# Designing a Minibinder for a NifU-Family Iron–Sulfur Protein

The target is a NifU-family protein of the SUF system, from the Parcubacteria group of bacteria. Proteins of this family help assemble iron–sulfur clusters. The sequence used here may be one domain of a longer protein.

Target sequence: MTLYQDQILDHYRNPRNFGSLEKPTHVAEVKNPTCGDSLHMDIAVQNGTIADVRFSGSGCAISQASASLLIEYVKGKTVKTALSLGPQDILELLGVPLSPGRVKCGLLSLETLKKSLTDK

The site combines two kinds of surface. Target helices supply Gln5, Ile8, Leu9, Tyr12, Arg13 and Ile62, while loops supply Met1, Gly59, Pro97, Leu98, Ser99 and Arg102. Much of this is hydrophobic, but two arginines add positive charge and several polar groups can accept or offer hydrogen bonds.

The binder is a small helical protein of 63 residues.

Starting design: SEARRLLDRFVDRYEEHRAKASPREKRLYETFFRFLIQGDLAELREYAKNDPAAARFFRRILQ

Predicted structure:
Amino acid sequence: MTLYQDQILDHYRNPRNFGSLEKPTHVAEVKNPTCGDSLHMDIAVQNGTIADVRFSGSGCAISQASASLLIEYVKGKTVKTALSLGPQDILELLGVPLSPGRVKCGLLSLETLKKSLTDK
Amino acid sequence: SEARRLLDRFVDRYEEHRAKASPREKRLYETFFRFLIQGDLAELREYAKNDPAAARFFRRILQ
Repeated sequence: MTLYQDQILDHYRNPRNFGSLEKPTHVAEVKNPTCGDSLHMDIAVQNGTIADVRFSGSGCAISQASASLLIEYVKGKTVKTALSLGPQDILELLGVPLSPGRVKCGLLSLETLKKSLTDK
Repeated sequence: SEARRLLDRFVDRYEEHRAKASPREKRLYETFFRFLIQGDLAELREYAKNDPAAARFFRRILQ
């Protein structure tokens, strides 16, 4: 198995920060209408910093692993840093090439994160 | 979903087998995981259809 396959499978089977927060400051849910995948995020922002994040939802291994990897990366970062992330940053976290039909699965995490941070 | 159930089955078998798997069996796991991580079941089935050893391996994992 490649290093990136091991990482994706680990985050799929043992997601970091799965669940919910008792007192989130930001919340969002995004659904992918093509495959029915969904992600929900609770975020606690304190003084412009992402103090805690939890995710839940259903989806393929790519969407779940992407959410787990992204959240692990952005905890402790500023909201400004999180909002500066683009699709290439998510693809680099995953480390494997995605088929065209799976790119949206990989980006669902970023879309949900940005929506939560921009919605009030 | 079928893709997630197959993926979970393959991960469970890989964890049980990893210490004793031959280099060839490890390559078969890697190939099947390439399809299963992305849910590419049609490509997985075509791969197994065209490789009898891969097909036998796939059936063994599902037992």

In the starting model, binder helix 1 uses Leu7, Asp8, Val11, Asp12 and Tyr14 against the target's Met1, Leu9, Tyr12 and Arg13, and Arg4 also reaches Gly59. Binder helix 2 uses Glu30, Phe33, Ile37 and Gln38 to cover the rest. All structures and outcomes here are computed, not measured, so experiments could disagree.

Each trial below edits the best design so far and is compared with it.

## Trial 1: Y14M and E30P

Two binder residues change together. Tyr14, on helix 1, lies against the target's Met1. Glu30, on helix 2, also touches Met1, and its backbone hydrogen-bonds to the target's Gln5.

The pair is predicted to impair binding by a large margin, so neither edit is kept. The model does not place either new residue reliably, which leaves no new contacts to interpret. Proline lacks the backbone N–H of other residues and tends to disrupt helices, so E30P may be costly, but Y14M could share the blame.

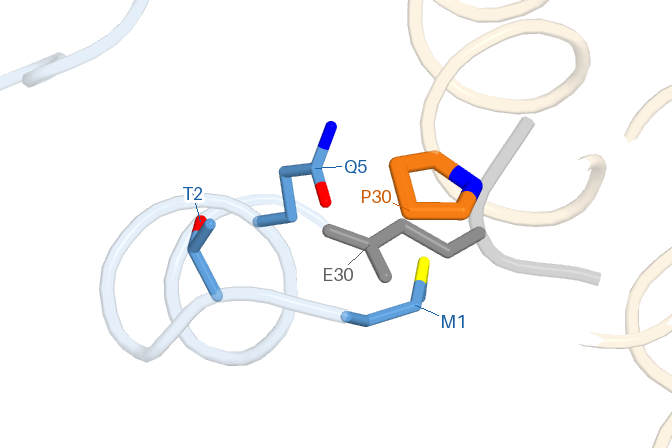
Close-up of E30P, with the old side chain gray, the new one orange, and target residues Met1, Thr2 and Gln5 blue. Here and below, any dashes link polar atoms that lie close in one sampled model; the text follows the consensus of the predictions, so the two can differ.

## Trial 2: E30S

The same helix 2 position changes again, this time alone. Glu30 starts with its contact to the target's Met1 and its backbone hydrogen bond to Gln5.

With serine, the design is a better predicted binder, and E30S is carried forward. Ser30 keeps the backbone hydrogen bond to Gln5 and adds another hydrogen bond to that residue. Elsewhere, the binder's Gln38 now contacts the target's Arg102, and Asp40 forms a salt bridge with it. A small, uncharged polar side chain probably suits the space beside Gln5 better than a longer, charged one.

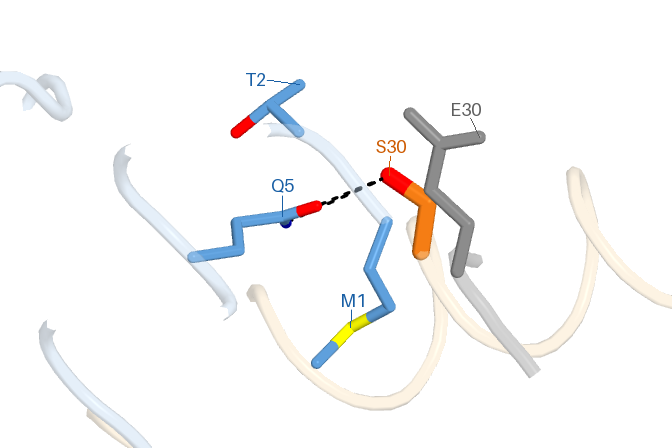
Close-up of E30S, with the old side chain gray, the new one orange, and target residues Met1, Thr2 and Gln5 blue.

## Trial 3: V11A and R34M

Val11, on binder helix 1, contacts the target's Leu9 and Arg13. Arg34, on helix 2, only grazes Gln5.

Together these edits are predicted to improve binding, and both are carried forward. Ala11 still touches Leu9 and Arg13, despite its smaller size. Met34 now rests against Gln5 and Val96, and the binder's Phe10 gains contact with Met1. In exchange, Arg4 loses its hydrogen bond to Tyr12, and Gln38 loses one to the backbone of Pro97. Trading a charged side chain for a hydrophobic one near Val96 is a plausible benefit, but the trial cannot separate the two edits.

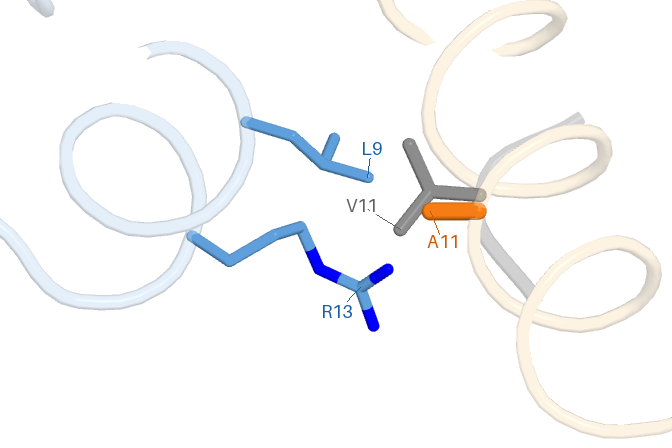
Close-up of V11A, with the old side chain gray, the new one orange, and target residues Leu9 and Arg13 blue.

## Trial 4: F10L

Phe10 sits on binder helix 1, where it contacts the target's Met1. The edit replaces its aromatic ring with a smaller hydrophobic side chain.

Predicted binding is about the same, and Phe10 stays. Leu10 makes no steady contact with the target, so the lost touch on Met1 appears to matter little by itself. Leucine does preserve the hydrophobic character of the position, which may be why the change is tolerated.

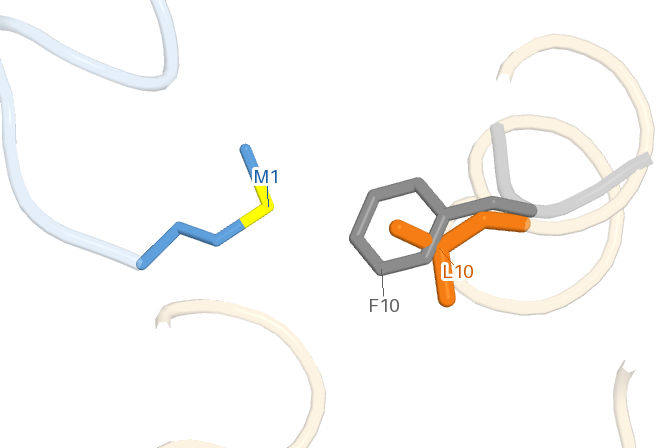
Close-up of F10L, with the old side chain gray, the new one orange, and target residue Met1 blue.

## Trial 5: E15V and K20S

Both edits fall on binder helix 1, at residues with no steady target contact. One replaces an acidic side chain with a hydrophobic one, and the other replaces a basic side chain with a small polar one.

This design is a better predicted binder than the best so far, and both edits are carried forward. Val15 comes only marginally near the target's Arg13, and Ser20 remains clear of the target. The neighboring Tyr14 gains contact with Asp6. These modest changes do not clearly explain the result, nor do they show which edit is responsible.

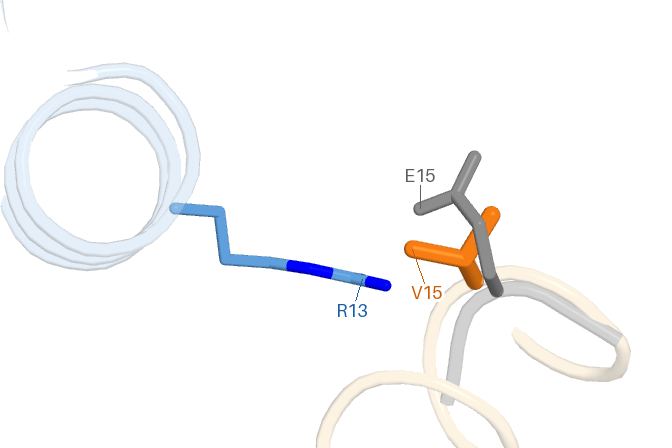
Close-up of E15V, with the old side chain gray, the new one orange, and target residue Arg13 blue.

## Trial 6: L7M

Leu7, on binder helix 1, lies against the target's Tyr12. Methionine is also hydrophobic, but longer and more flexible.

The edit is predicted to impair binding, so Leu7 is retained. Met7 still touches Tyr12, but the surroundings shift: Ile37 loses Ile8, Tyr12 and Ala61 of the target, while its backbone gains a hydrogen bond to Arg102. Asp8 gains a backbone hydrogen bond to Arg13, and Met34 reaches Pro97. Leucine's more compact shape may simply fit better here, though the contacts do not prove it.

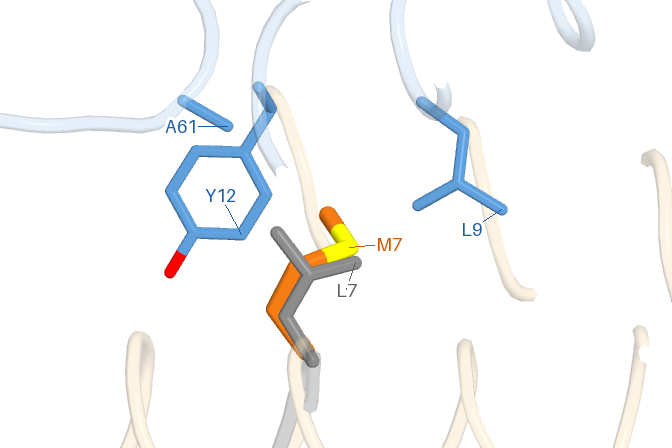
Close-up of L7M, with the old side chain gray, the new one orange, and target residues Leu9, Tyr12 and Ala61 blue.

## Trial 7: F33H

Phe33, on binder helix 2, is surrounded by the target's Met1, Gln5, Ile8 and Leu9. Histidine keeps a ring but makes it smaller and more polar.

The result is a far poorer predicted binder, and Phe33 stays. His33 gains hydrogen bonds to Gln5, including one to its backbone, yet loses Ile8 and Leu9. Nearby, Tyr29 lets go of Met1, and Ile37 loses Tyr12 and Ala61. The likely lesson is that new hydrogen bonds do not repay the loss of hydrophobic contact at this position.

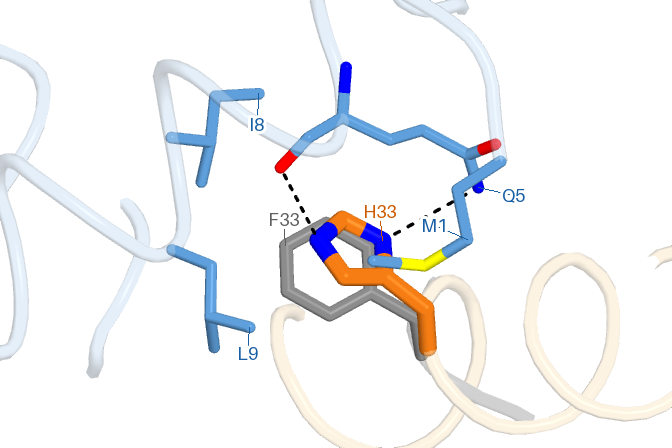
Close-up of F33H, with the old side chain gray, the new one orange, and target residues Met1, Gln5, Ile8 and Leu9 blue.

## Trial 8: A3E and Q38N

Ala3, on binder helix 1, has no steady target contact. Gln38, on helix 2, touches Leu98 and Arg102, hydrogen-bonds to the backbone of Ser99, and forms a backbone hydrogen bond to Arg102.

Binding is predicted to be about the same, and neither edit is adopted. Glu3 forms a salt bridge with Arg102, as opposite charges should allow. Asn38 hydrogen-bonds to Ser99 and to the backbone of Pro97. Ile37 loses the same contacts as in the L7M trial, so that loss alone need not lower the prediction. Any benefit of one edit may be offset by the other.

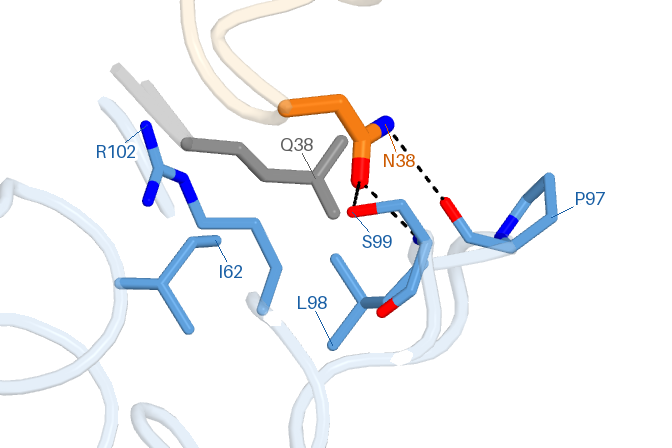
Close-up of Q38N, with the old side chain gray, the new one orange, and target residues Ile62, Pro97, Leu98, Ser99 and Arg102 blue.

## Trial 9: D12Y and M34N

Asp12, on binder helix 1, forms a salt bridge with the target's Arg13. Met34, on helix 2, lies against Gln5 and Val96.

The pair makes a far poorer predicted binder, and both original residues stay. Tyr12 of the binder has no steady target contact, so the salt bridge is gone. Asn34 hydrogen-bonds to Gln5 but gives up Val96. Losing a charge pair and a hydrophobic contact together could explain the drop, though their shares remain unknown.

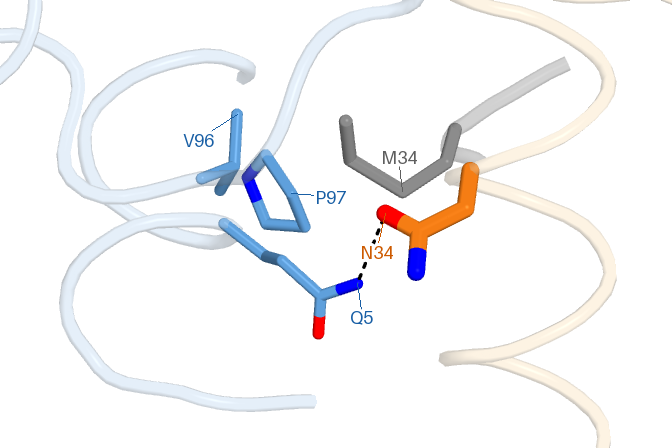
Close-up of M34N, with the old side chain gray, the new one orange, and target residues Gln5, Val96 and Pro97 blue.

## Trial 10: F10Q and A11P

These neighbors sit on binder helix 1. Phe10 touches the target's Met1, and Ala11 touches Leu9 and Arg13.

Predicted binding falls sharply, and neither edit is kept. The model gives no dependable placement for the new residues. Proline within a helix is a likely problem, but the polar glutamine arrives with it, so the damage cannot be assigned.

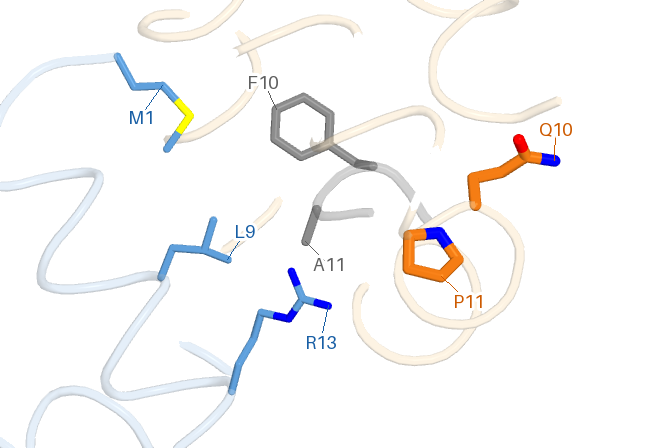
Close-up of A11P and F10Q, with the variant laid onto the earlier design's pose, old side chains gray, new ones orange, and target residues Met1, Leu9 and Arg13 blue.

## Trial 11: S30Y and F33L

Both positions are on binder helix 2. Ser30 touches Met1 and hydrogen-bonds to Gln5, through its backbone and otherwise. Phe33 covers Met1, Gln5, Ile8 and Leu9.

This combination is predicted to impair binding greatly, so both edits are dropped. Tyr30 keeps the backbone hydrogen bond to Gln5 and adds one to Asp6, but Leu33 just grazes Gln5 and Leu9. Phe10 and Tyr14 also lose Met1. Leucine is hydrophobic but smaller than phenylalanine, so it may fill this site poorly; the bulkier residue 30 may contribute too.

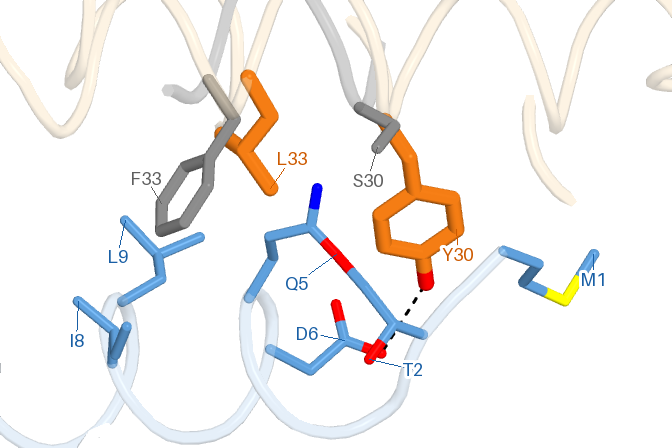
Close-up of S30Y and F33L, with old side chains gray, new ones orange, and target residues Met1, Thr2, Gln5, Asp6, Ile8 and Leu9 blue.

## Trial 12: K49R

Lys49 is on binder helix 3 and has no steady contact with the target. Arginine carries the same positive charge.

The prediction is essentially unchanged, and Lys49 stays. Arg49 does not contact the target either, so a like-for-like charge swap away from the interface plausibly has little effect.

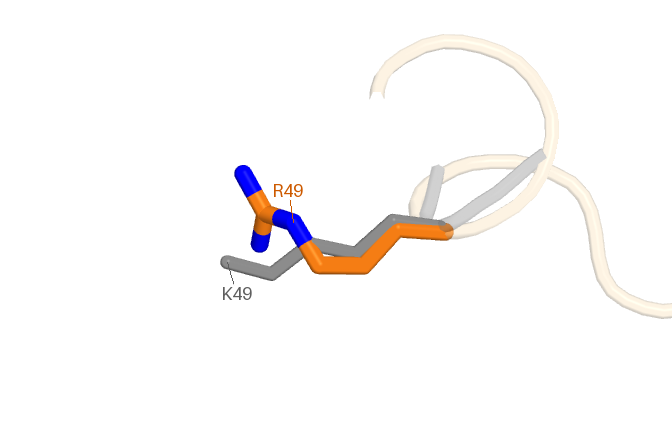
Close-up of K49R, with the old side chain gray and the new one orange; no target residue is close enough to be drawn.

## Trial 13: M34Y

Met34, on binder helix 2, lies against the target's Gln5 and Val96. Tyrosine brings a bulkier, aromatic side chain.

The edited design is a poorer predicted binder, and Met34 remains. Tyr34 contacts Pro97 instead of Gln5 and Val96. Gln38 gains a hydrogen bond to Ser99, but Gly39 loses its backbone hydrogen bond to Arg102, and Asp40 loses its hydrogen bond to Ser99. The larger ring probably fits less well than flexible methionine.

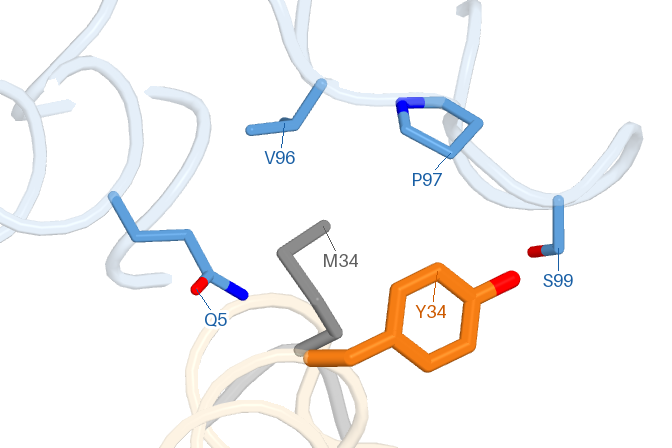
Close-up of M34Y, with the old side chain gray, the new one orange, and target residues Gln5, Val96, Pro97 and Ser99 blue.

## Trial 14: F10N

Phe10, on binder helix 1, changes alone to a small polar residue. The original side chain touches the target's Met1.

Asparagine is predicted to impair binding severely, so Phe10 stays. The model offers no trustworthy placement for Asn10. Since leucine is tolerated here, the trouble probably lies in asparagine's polarity rather than in the missing ring.

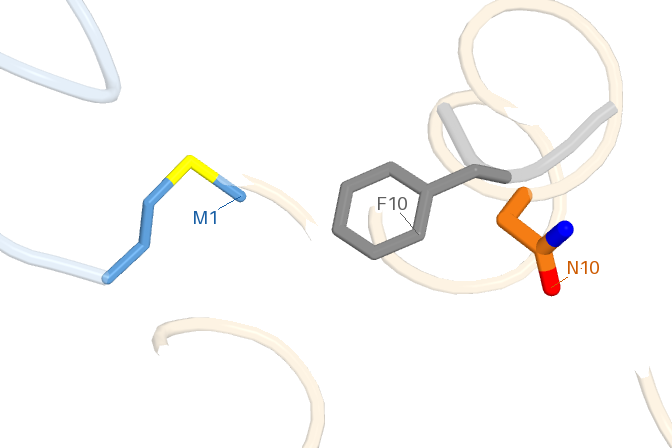
Close-up of F10N, with the old side chain gray, the new one orange, and target residue Met1 blue.

## Trial 15: S30L and D40N

Ser30, on binder helix 2, touches Met1 and hydrogen-bonds to Gln5. Asp40, in the following loop, hydrogen-bonds to Ser99 and forms a salt bridge with Arg102.

Together the edits give a far poorer predicted binder, and neither is carried forward. Neither new residue is placed with confidence. Leucine's side chain cannot hydrogen-bond, and asparagine lacks the negative charge needed for a salt bridge, so either change could hurt.

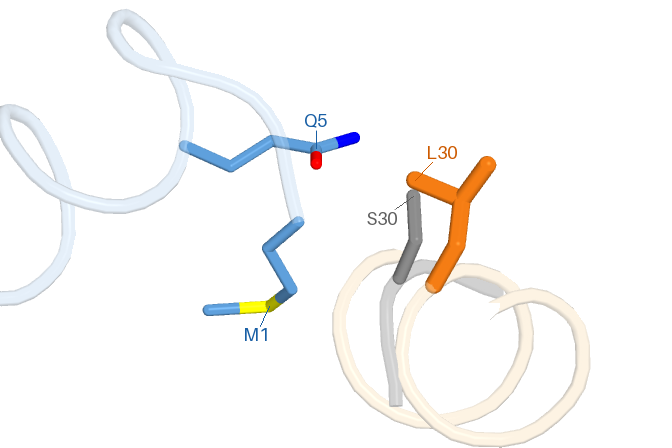
Close-up of S30L, with the old side chain gray, the new one orange, and target residues Met1 and Gln5 blue.

## Trial 16: D12Y and Q38T

Asp12, on binder helix 1, pairs with the target's Arg13. Gln38, on helix 2, touches Leu98 and Arg102 and hydrogen-bonds to the backbone of Ser99; its own backbone bonds to Arg102.

The double edit is predicted to impair binding, and both original residues stay. The binder's Tyr12 again finds no steady contact. Thr38 keeps Arg102 but loses Leu98 and Ser99, and Asp40 loses its hydrogen bond to Ser99. The missing charge pair and the shorter side chain at 38 are both plausible causes.

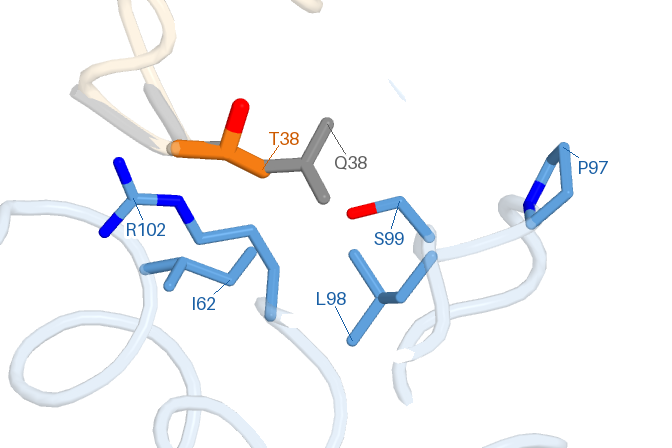
Close-up of Q38T, with the old side chain gray, the new one orange, and target residues Ile62, Pro97, Leu98, Ser99 and Arg102 blue.

## The overall best design

The best design is the one reached in Trial 5. It carries E30S, V11A, R34M, E15V and K20S, and is a far better predicted binder than the starting design.

Final design: SEARRLLDRFADRYVEHRASASPREKRLYSTFFMFLIQGDLAELREYAKNDPAAARFFRRILQ

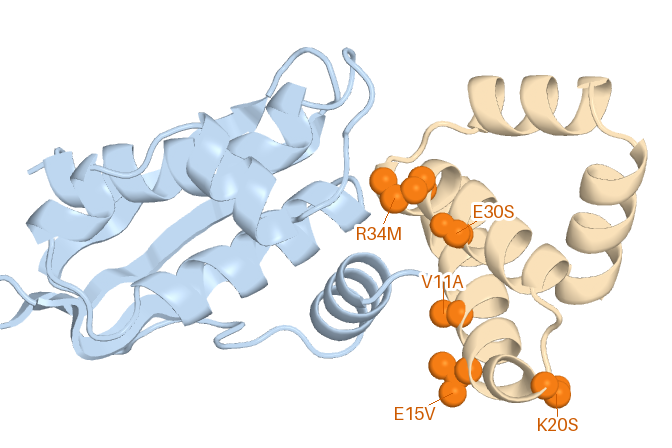
The whole final complex, with the target pale blue, the binder pale orange, and side chains that differ from the start shown as orange spheres.

## What this target wants from a binder

The predictions favor a hydrophobic core flanked by well-placed polar and charged groups. On binder helix 2, Phe33 is central: it covers Met1, Gln5, Ile8 and Leu9, and histidine alone is far worse. Leucine also fares badly there, though only alongside S30Y. Position 34 favors methionine over tyrosine; asparagine looks unfavorable, but was tried only with D12Y. Ile37 contacts Ile8, Tyr12, Ala61 and Ile62, but was never edited.

On helix 1, position 7 favors leucine over methionine. Position 10 accepts phenylalanine or leucine but not asparagine. Alanine at 11 works within a favorable pair.

Near Gln5, position 30 favors small, polar serine over glutamate. Proline, tyrosine and leucine all accompany large losses there, each with another edit. Acidic residues at 12 and 40 match Arg13 and Arg102; replacing them coincides with poorer predictions, again only in pairs. Glutamine at 38 serves the Ser99 and Arg102 edge, while asparagine may be tolerated.

What the predictions advise against is polarity in the hydrophobic core, proline within the contacting helices, and giving up a charge pair. An added hydrogen bond or salt bridge is no guarantee of a better predicted binder.